Mutating a nanobody against RraB

The target was the ribonuclease E inhibitor RraB from Thalassotalea euphylliae.

Target sequence: MSFPNDETGNVLQEMQQAGIELNEMHDVVFFQLFEQKAQAEQLVAHLQAVAPDMVVELHPDETPNVWDVDCTVRMVPSYEGIVAQEAEFEQLAAKFSGYNDGWGIEA

Starting nanobody, numbered sequentially: QVQLVESGGGLVQSGDSLRLSCTASGRTLLFPGMGWYRQAPGKRRELVADINLAGKTNYADSVKGRFTISRDNTKDTVYLQMNSLKPEDTAVYYCNAIRDLSRRRYWGKGTQVTVSS

Predicted complex (target, then binder):
């Protein structure tokens, strides 16, 4: 498969070169950061209401006073799918004063 | 919550070899980059070697030809084979993993390598 020449495309290209089958479903984790626990809890409560089957984990970050919300989506990790899902999480996190902090595929 | 755990350090004599390993635990991700840094007393932490998911490597000039980095993506493990060790290689060696586009990095607690003359 050919991927766009940007950071997302380059990561997907490297995964394919490493033998990862990108045409199959994977657990893709999208990371969100919050500077107050209450704000992170608001995102979790929202996702519990609108996407009750999504695996969502809230935990403290290694950086003091920072909170992570890890959202796991089972999906085929196409370039377009990753970009669209990140954009969706960016808007959701912003409603509660949070930020996207990247994504990863679980091994 | 990713934790990186180094092993394989120790006290050796000049000319000896050591093999370091580092395994990610907790949340196991496919890391775009993994690598090794080192810090000697009173010096800044410096890159020793890194390796991407596809196996492309990069080495500090001071270790080229003596050290070899490798990784096992199925175990989220990175290795550093250190041959022809010199007293100048004495340092705490830190494992590092790059998570994603934000370039979020995880660091191990380090393992001491001491090379006696």
């Amino acid at each position: 498969m050919s991927f766009p020449n940007d950071e997302t495309g380059n990561v997907l290209q490297e995964m394919q070169q490493a033998g990862i089958e990108l045409n199959e479903m994977h657990d893709v984790v999208f990371f969100q950061l919050f500077e107050q626990k209450a704000q992170a809890e608001q995102l979790v409560a929202h996702l519990q209401a609108v996407a009750p089957d999504m695996v969502v984990e809230l935990h403290p970050d290694e950086t003091p006073n920072v909170w992570d919300v890890d959202c796991t989506v089972r999906m085929v990790p196409s370039y377009e799918g990753i970009v669209a899902q990140e954009a969706e999480f960016e808007q959701l996190a912003a409603k509660f004063s949070g930020y996207n902090d990247g994504w990863g595929i679980e091994a | 919550q990713v934790q990186l755990v180094e092993s394989g350090g120790g006290l050796v004599q000049s000319g000896d070899s050591l093999r370091l390993s580092c395994t990610a635990s907790g949340r196991t991700l496919l890391f775009p980059g993994m690598g090794w840094y080192r810090q000697a007393p009173g010096k800044r932490r410096e890159l020793v070697a890194d390796i991407n998911l596809a196996g492309k490597t990069n080495y500090a000039d001071s270790v080229k030809g003596r050290f070899t980095i490798s990784r096992d993506n199925t175990k989220d493990t990175v290795y550093l084979q250190m041959n022809s060790l010199k007293p100048e290689d004495t340092a705490v060696y830190y494992c590092n993993a790059i998570r994603d586009l934000s370039r979020r990095r995880y660091w191990g607690k380090g393992t001491q390598v001491t090379v006696s003359s």

All structures and binding effects described here were computed, not measured.

The first variant combined A54N in CDR2 with R104F in CDR3. Ala54 had grazed the target's Glu14 and Gln17, while Arg104 formed salt bridges with its Asp61 and Asp101. Predicted binding suffered badly. No reliable pose emerged; a phenyl ring may suit those carboxylates poorly, but either mutation could have been responsible.

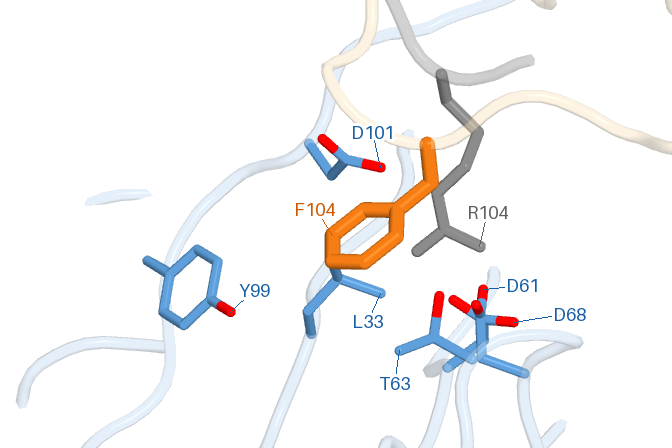
R104F near the target's Asp61 and Asp101, with the old side chain gray, the new one orange and target residues blue. Only one of the repeated predictions is pictured each time, with dashes for its possible hydrogen bonds; only those that persist from model to model count as bonds in the text.

D100R and R104L came next. Asp100, in CDR3, had rested on the target's Gly102 and hydrogen-bonded to its Trp103 backbone. Modelled binding deteriorated sharply versus the starting design. Again the pose was uncertain, and again a hydrophobic residue had replaced Arg104, though the bulky Arg100 was also suspect.

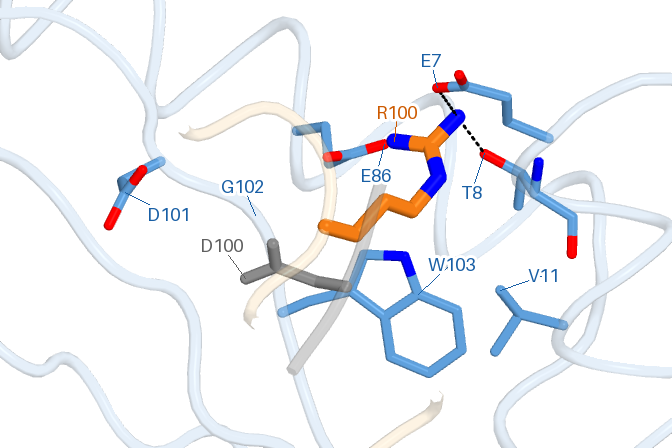
D100R near the target's Val11, Gly102 and Trp103.

Another variant paired D100P with L101R, replacing a leucine that lay against the target's Glu7, Thr8 and Val11. The predicted outcome was a gain of affinity, making this the best design so far. Pro100 packed against the target's Val11 and Trp103, while Arg101 formed a salt bridge with its Glu86 and backbone bonds with its Glu7 and Gly102. Trading negative charge for positive plausibly suited this acidic surface.

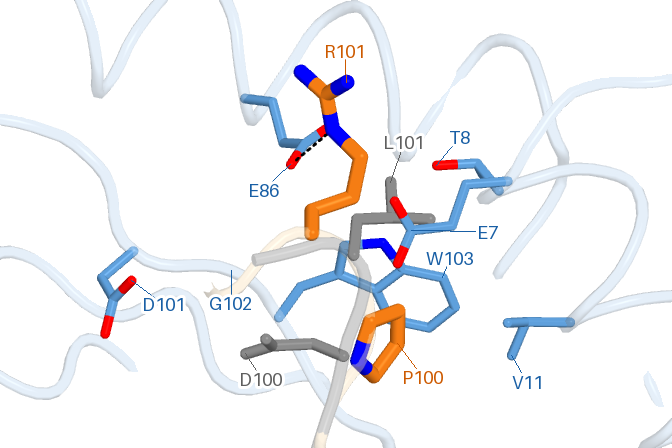
D100P and L101R with the target's Glu7, Val11, Glu86 and Trp103.

R99Y replaced a CDR3 arginine that touched the target's Phe31 and held its Asp101 by a salt bridge and a hydrogen bond. Computed binding suffered. Tyrosine kept only the Phe31 contact, suggesting that packing could not replace the charge pairing.

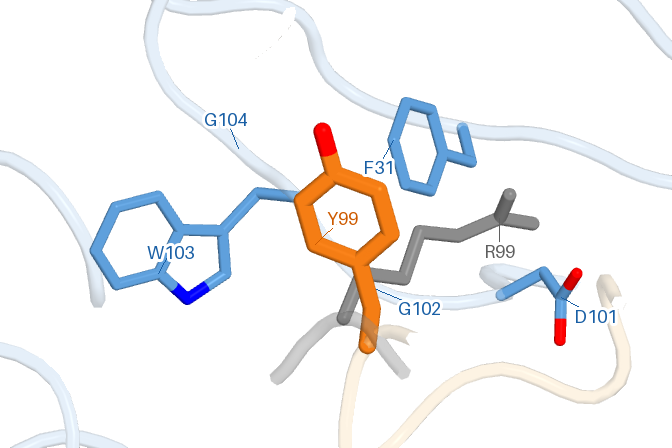
R99Y beside the target's Phe31 and Asp101.

R104N changed an arginine that now contacted the target's Leu33, Asp61 and Thr63. Predicted binding improved over the best design so far, and the mutation was kept. Asparagine hydrogen-bonded to the target's Asp101 instead. These contacts did not readily explain the gain, but a positive charge appeared dispensable here.

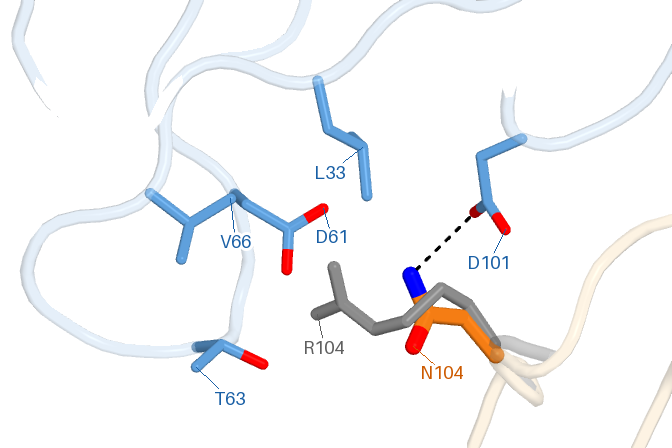
R104N among the target's Leu33, Asp61, Thr63 and Asp101.

L30I, N52Q, P100A and N104K were then made together. Leu30, in CDR1, had packed against the target's Ile20, Ile105 and Ala107, and Asn52, in CDR2, had hydrogen-bonded to its Glu14; Pro100 and Asn104 sat as just described. Affinity was predicted to rise, and all four were carried forward. Ile30 additionally reached the target's Met15, Gln52 lay against its Glu14 without the hydrogen bond, Ala100 preserved proline's contacts, and Lys104 bridged to its Asp61 and Asp68. Fuller packing and charge pairing may both have helped, but no mutation could be credited alone.

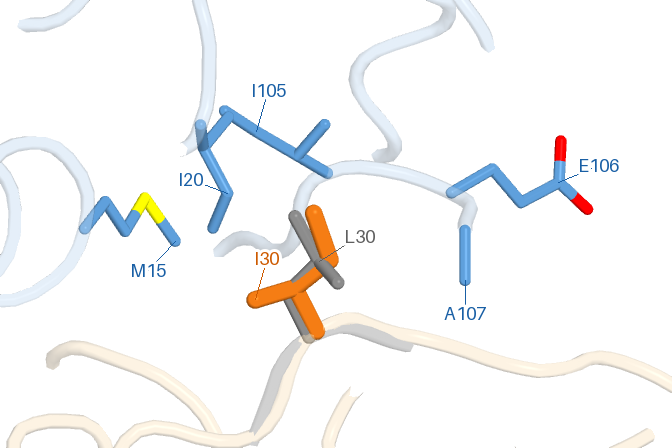
L30I with the target's Met15, Ile20, Ile105 and Ala107.

I30F put a ring into that largely hydrophobic patch around the target's Met15 and Ile20. Modelled binding was essentially unaffected, so isoleucine stayed. Phenylalanine exchanged the Met15 contact for the target's Glu106 and kept a backbone bond to its Ile105, apparently an even trade.

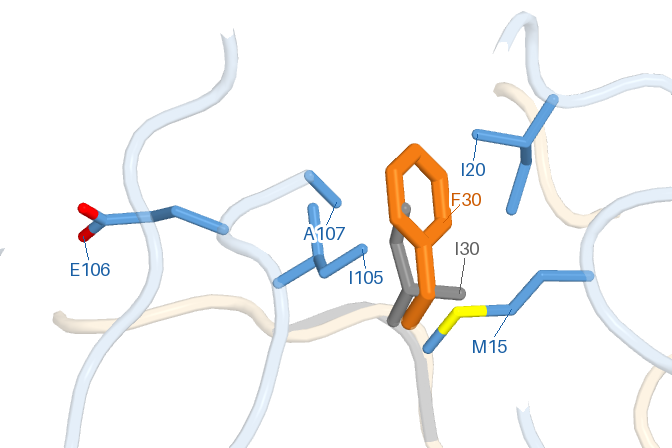
I30F with the target's Met15, Ile20, Ile105 and Glu106.

A100L enlarged the residue tucked against the target's Val11 and Trp103. Computed binding deteriorated greatly versus the best design so far. Leucine kept those contacts and added the target's Glu7 and Thr8. Touching more did not mean fitting better: the space was probably too tight.

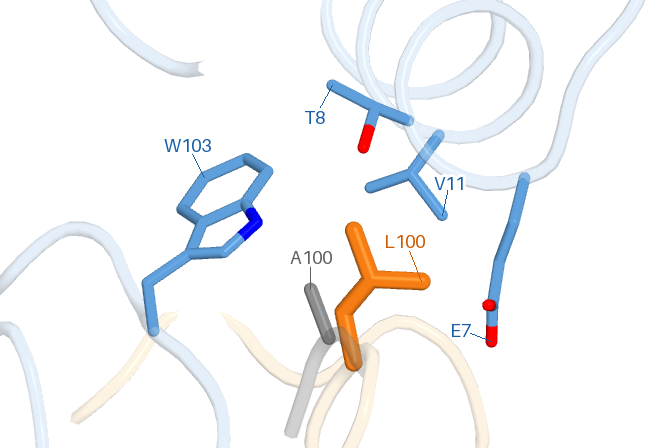
A100L among the target's Glu7, Thr8, Val11 and Trp103.

A100S added only a hydroxyl to the same alanine. The prediction was a large loss of affinity. Serine still touched the target's Trp103, but both it and the binder's Pro32 lost contact with the target's Val11. This spot seemed to prefer a side chain that was nonpolar as well as small.

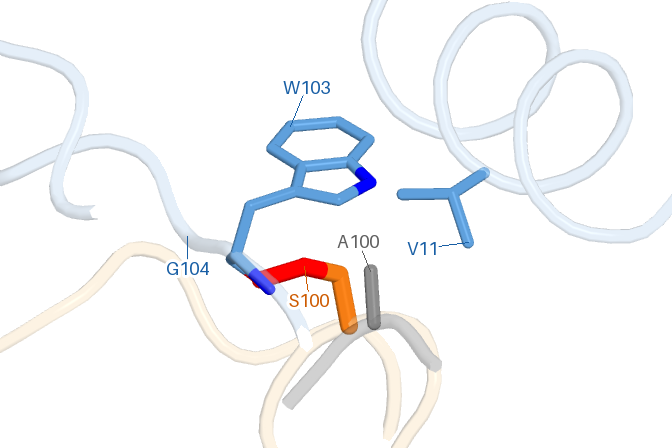
A100S beside the target's Val11 and Trp103.

The next variant combined I30M, A100Q, R101T and S102H. Besides the Ile30 and Ala100 sites, it altered the arginine paired with the target's Glu86 and a serine bonded to its Asp101. Predicted binding suffered heavily. Met30 retained isoleucine's contacts and His102 still bound the target's Asp101, but Gln100 left its Trp103 and Thr101 lacked the salt bridge. Those last two changes were plausible causes, though neither was isolated.

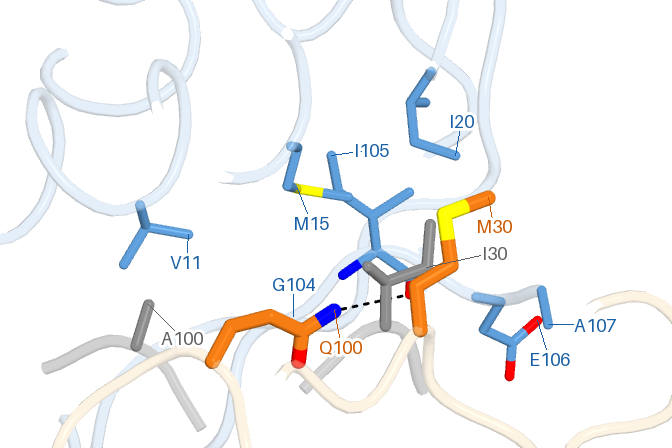
I30M and A100Q with the target's Val11, Met15, Ile20 and Ile105.

L53I reshaped a CDR2 leucine lying on the target's helix at Glu14, Met15 and Ala18. Modelled binding held steady, and leucine was retained. Isoleucine covered the same residues, which apparently sufficed despite lost backbone hydrogen bonds to Glu14.

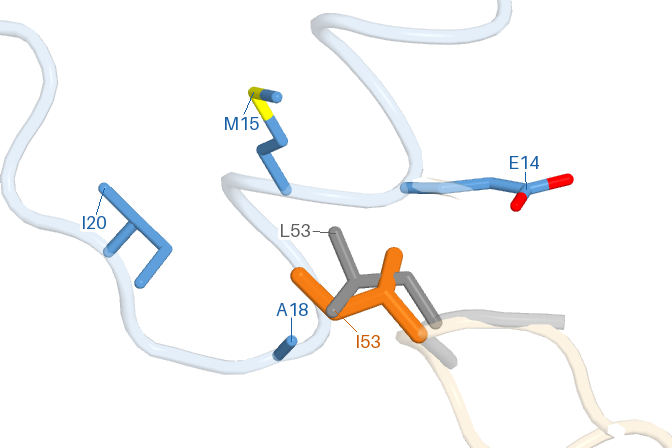
L53I against the target's Glu14, Met15 and Ala18.

L53A shortened that same helix-facing leucine. The computed outcome was a steep drop in affinity. Alanine only brushed the target's Glu14 and Ala18, and the binder's Ile30 also lost touch with the target's Met15, suggesting that a shared hydrophobic cluster had loosened.

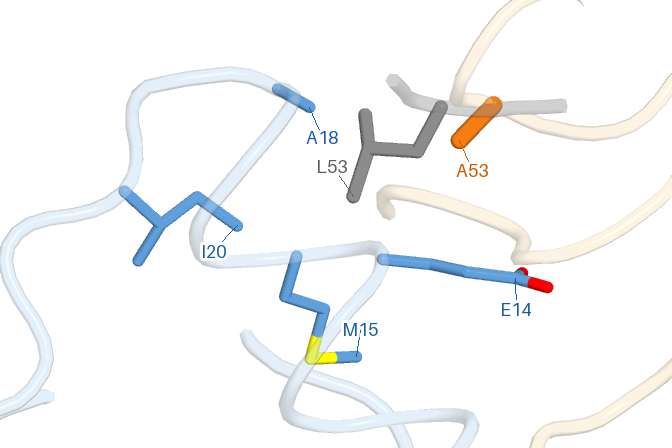
L53A near the target's Glu14, Met15 and Ala18.

L29F was then tried with A100S. Leu29, in CDR1, had touched the target's Phe31, Gly104 and Glu106, and Ala100 its Val11 and Trp103. Predicted binding suffered. Phe29 spread across the target's Val29, Phe31, Gly104 and Ile105, and this time Ser100 kept alanine's contacts. The loss was milder than with A100S alone, so the ring may have partly compensated, although L29F was never tried by itself.

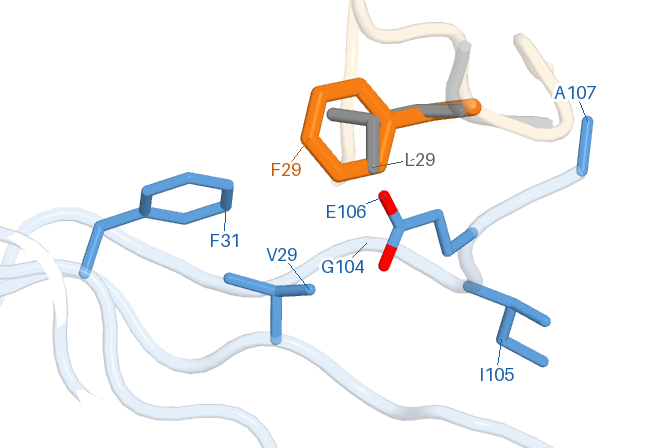
L29F over the target's Val29, Phe31, Gly104 and Ile105.

I30F returned alongside Y106W, which replaced a CDR3 tyrosine that scarcely reached the target's Phe31. Computed binding stayed level with the best design so far, and neither mutation was adopted. Phe30 sat as before, and Trp106 packed against the target's Phe31. As I30F alone had been neutral, that extra contact seemed to add little.

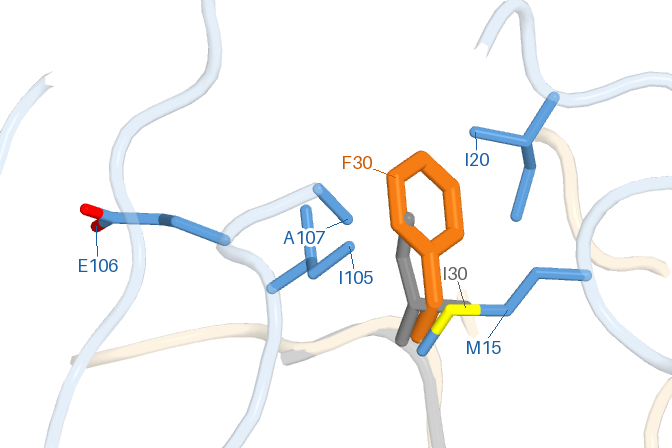
I30F beside the target's Met15, Ile20, Ile105 and Glu106.

L53Y brought an aromatic side chain to the leucine's place on the target's Glu14, Met15 and Ala18. A large loss of affinity was predicted. Tyrosine touched the target's Ala18 and Ile20 but left Glu14 and Met15, probably because it was too bulky to sit where leucine had.

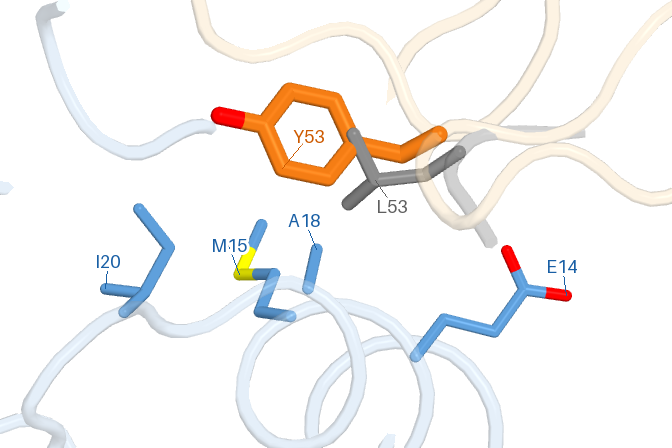
L53Y near the target's Glu14, Met15, Ala18 and Ile20.

R99F replaced the arginine spanning the target's Phe31 and Asp101. Modelled binding suffered severely. Like tyrosine, phenylalanine kept only the Phe31 contact, and CDR1 lost some packing too. The binder's Arg103 formed a salt bridge with the target's Asp101, but apparently could not stand in for Arg99.

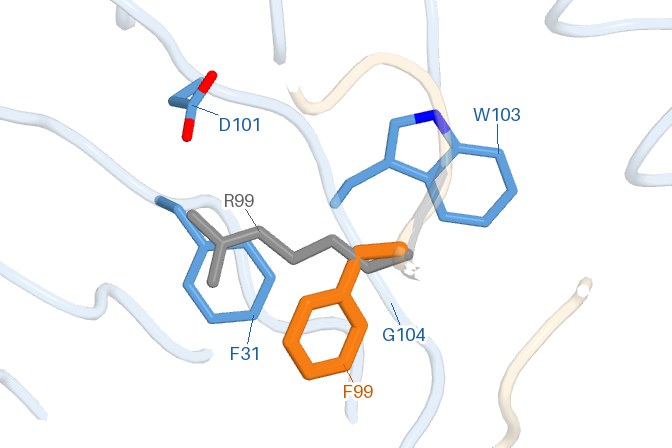
R99F beside the target's Phe31 and Asp101.

The best design overall carried L30I, N52Q, D100A, L101R and R104K. It was predicted to bind far better than the start, with a confidently modelled interface.

Final sequence: QVQLVESGGGLVQSGDSLRLSCTASGRTLIFPGMGWYRQAPGKRRELVADIQLAGKTNYADSVKGRFTISRDNTKDTVYLQMNSLKPEDTAVYYCNAIRARSRKRYWGKGTQVTVSS

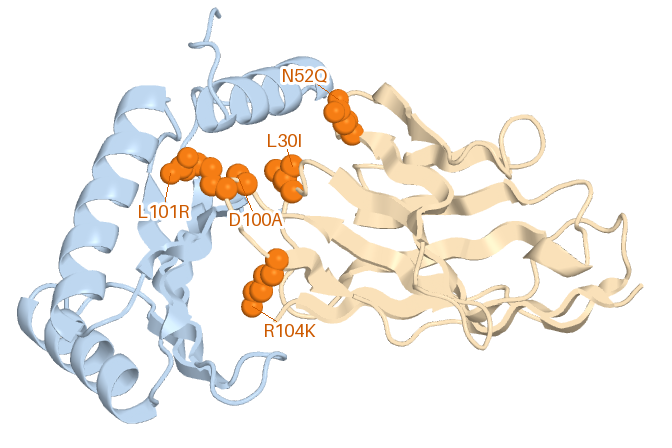
The final complex, with the target pale blue, the binder pale orange and side chains that differ from the start as orange spheres.

Against this target, the predictions favor compact hydrophobic packing flanked by basic residues. Binder position 100 wants a small nonpolar side chain against the target's Val11 and Trp103: alanine or proline appeared in every improved design. Position 53 wants leucine or isoleucine over the target's Met15, while position 30 accepts isoleucine or phenylalanine beside its Ile20 and Ile105.

The predictions also favor keeping the binder's Arg99 on the target's Asp101 and, less certainly, Arg101 on its Glu86, with asparagine or lysine at position 104. The binder's Arg27, paired with the target's Glu57, Asp70 and Glu106, was never varied. The choices to avoid are aromatics at binder position 99, bulky or polar residues at 100, alanine or tyrosine at 53 and, tentatively, hydrophobic residues at 104.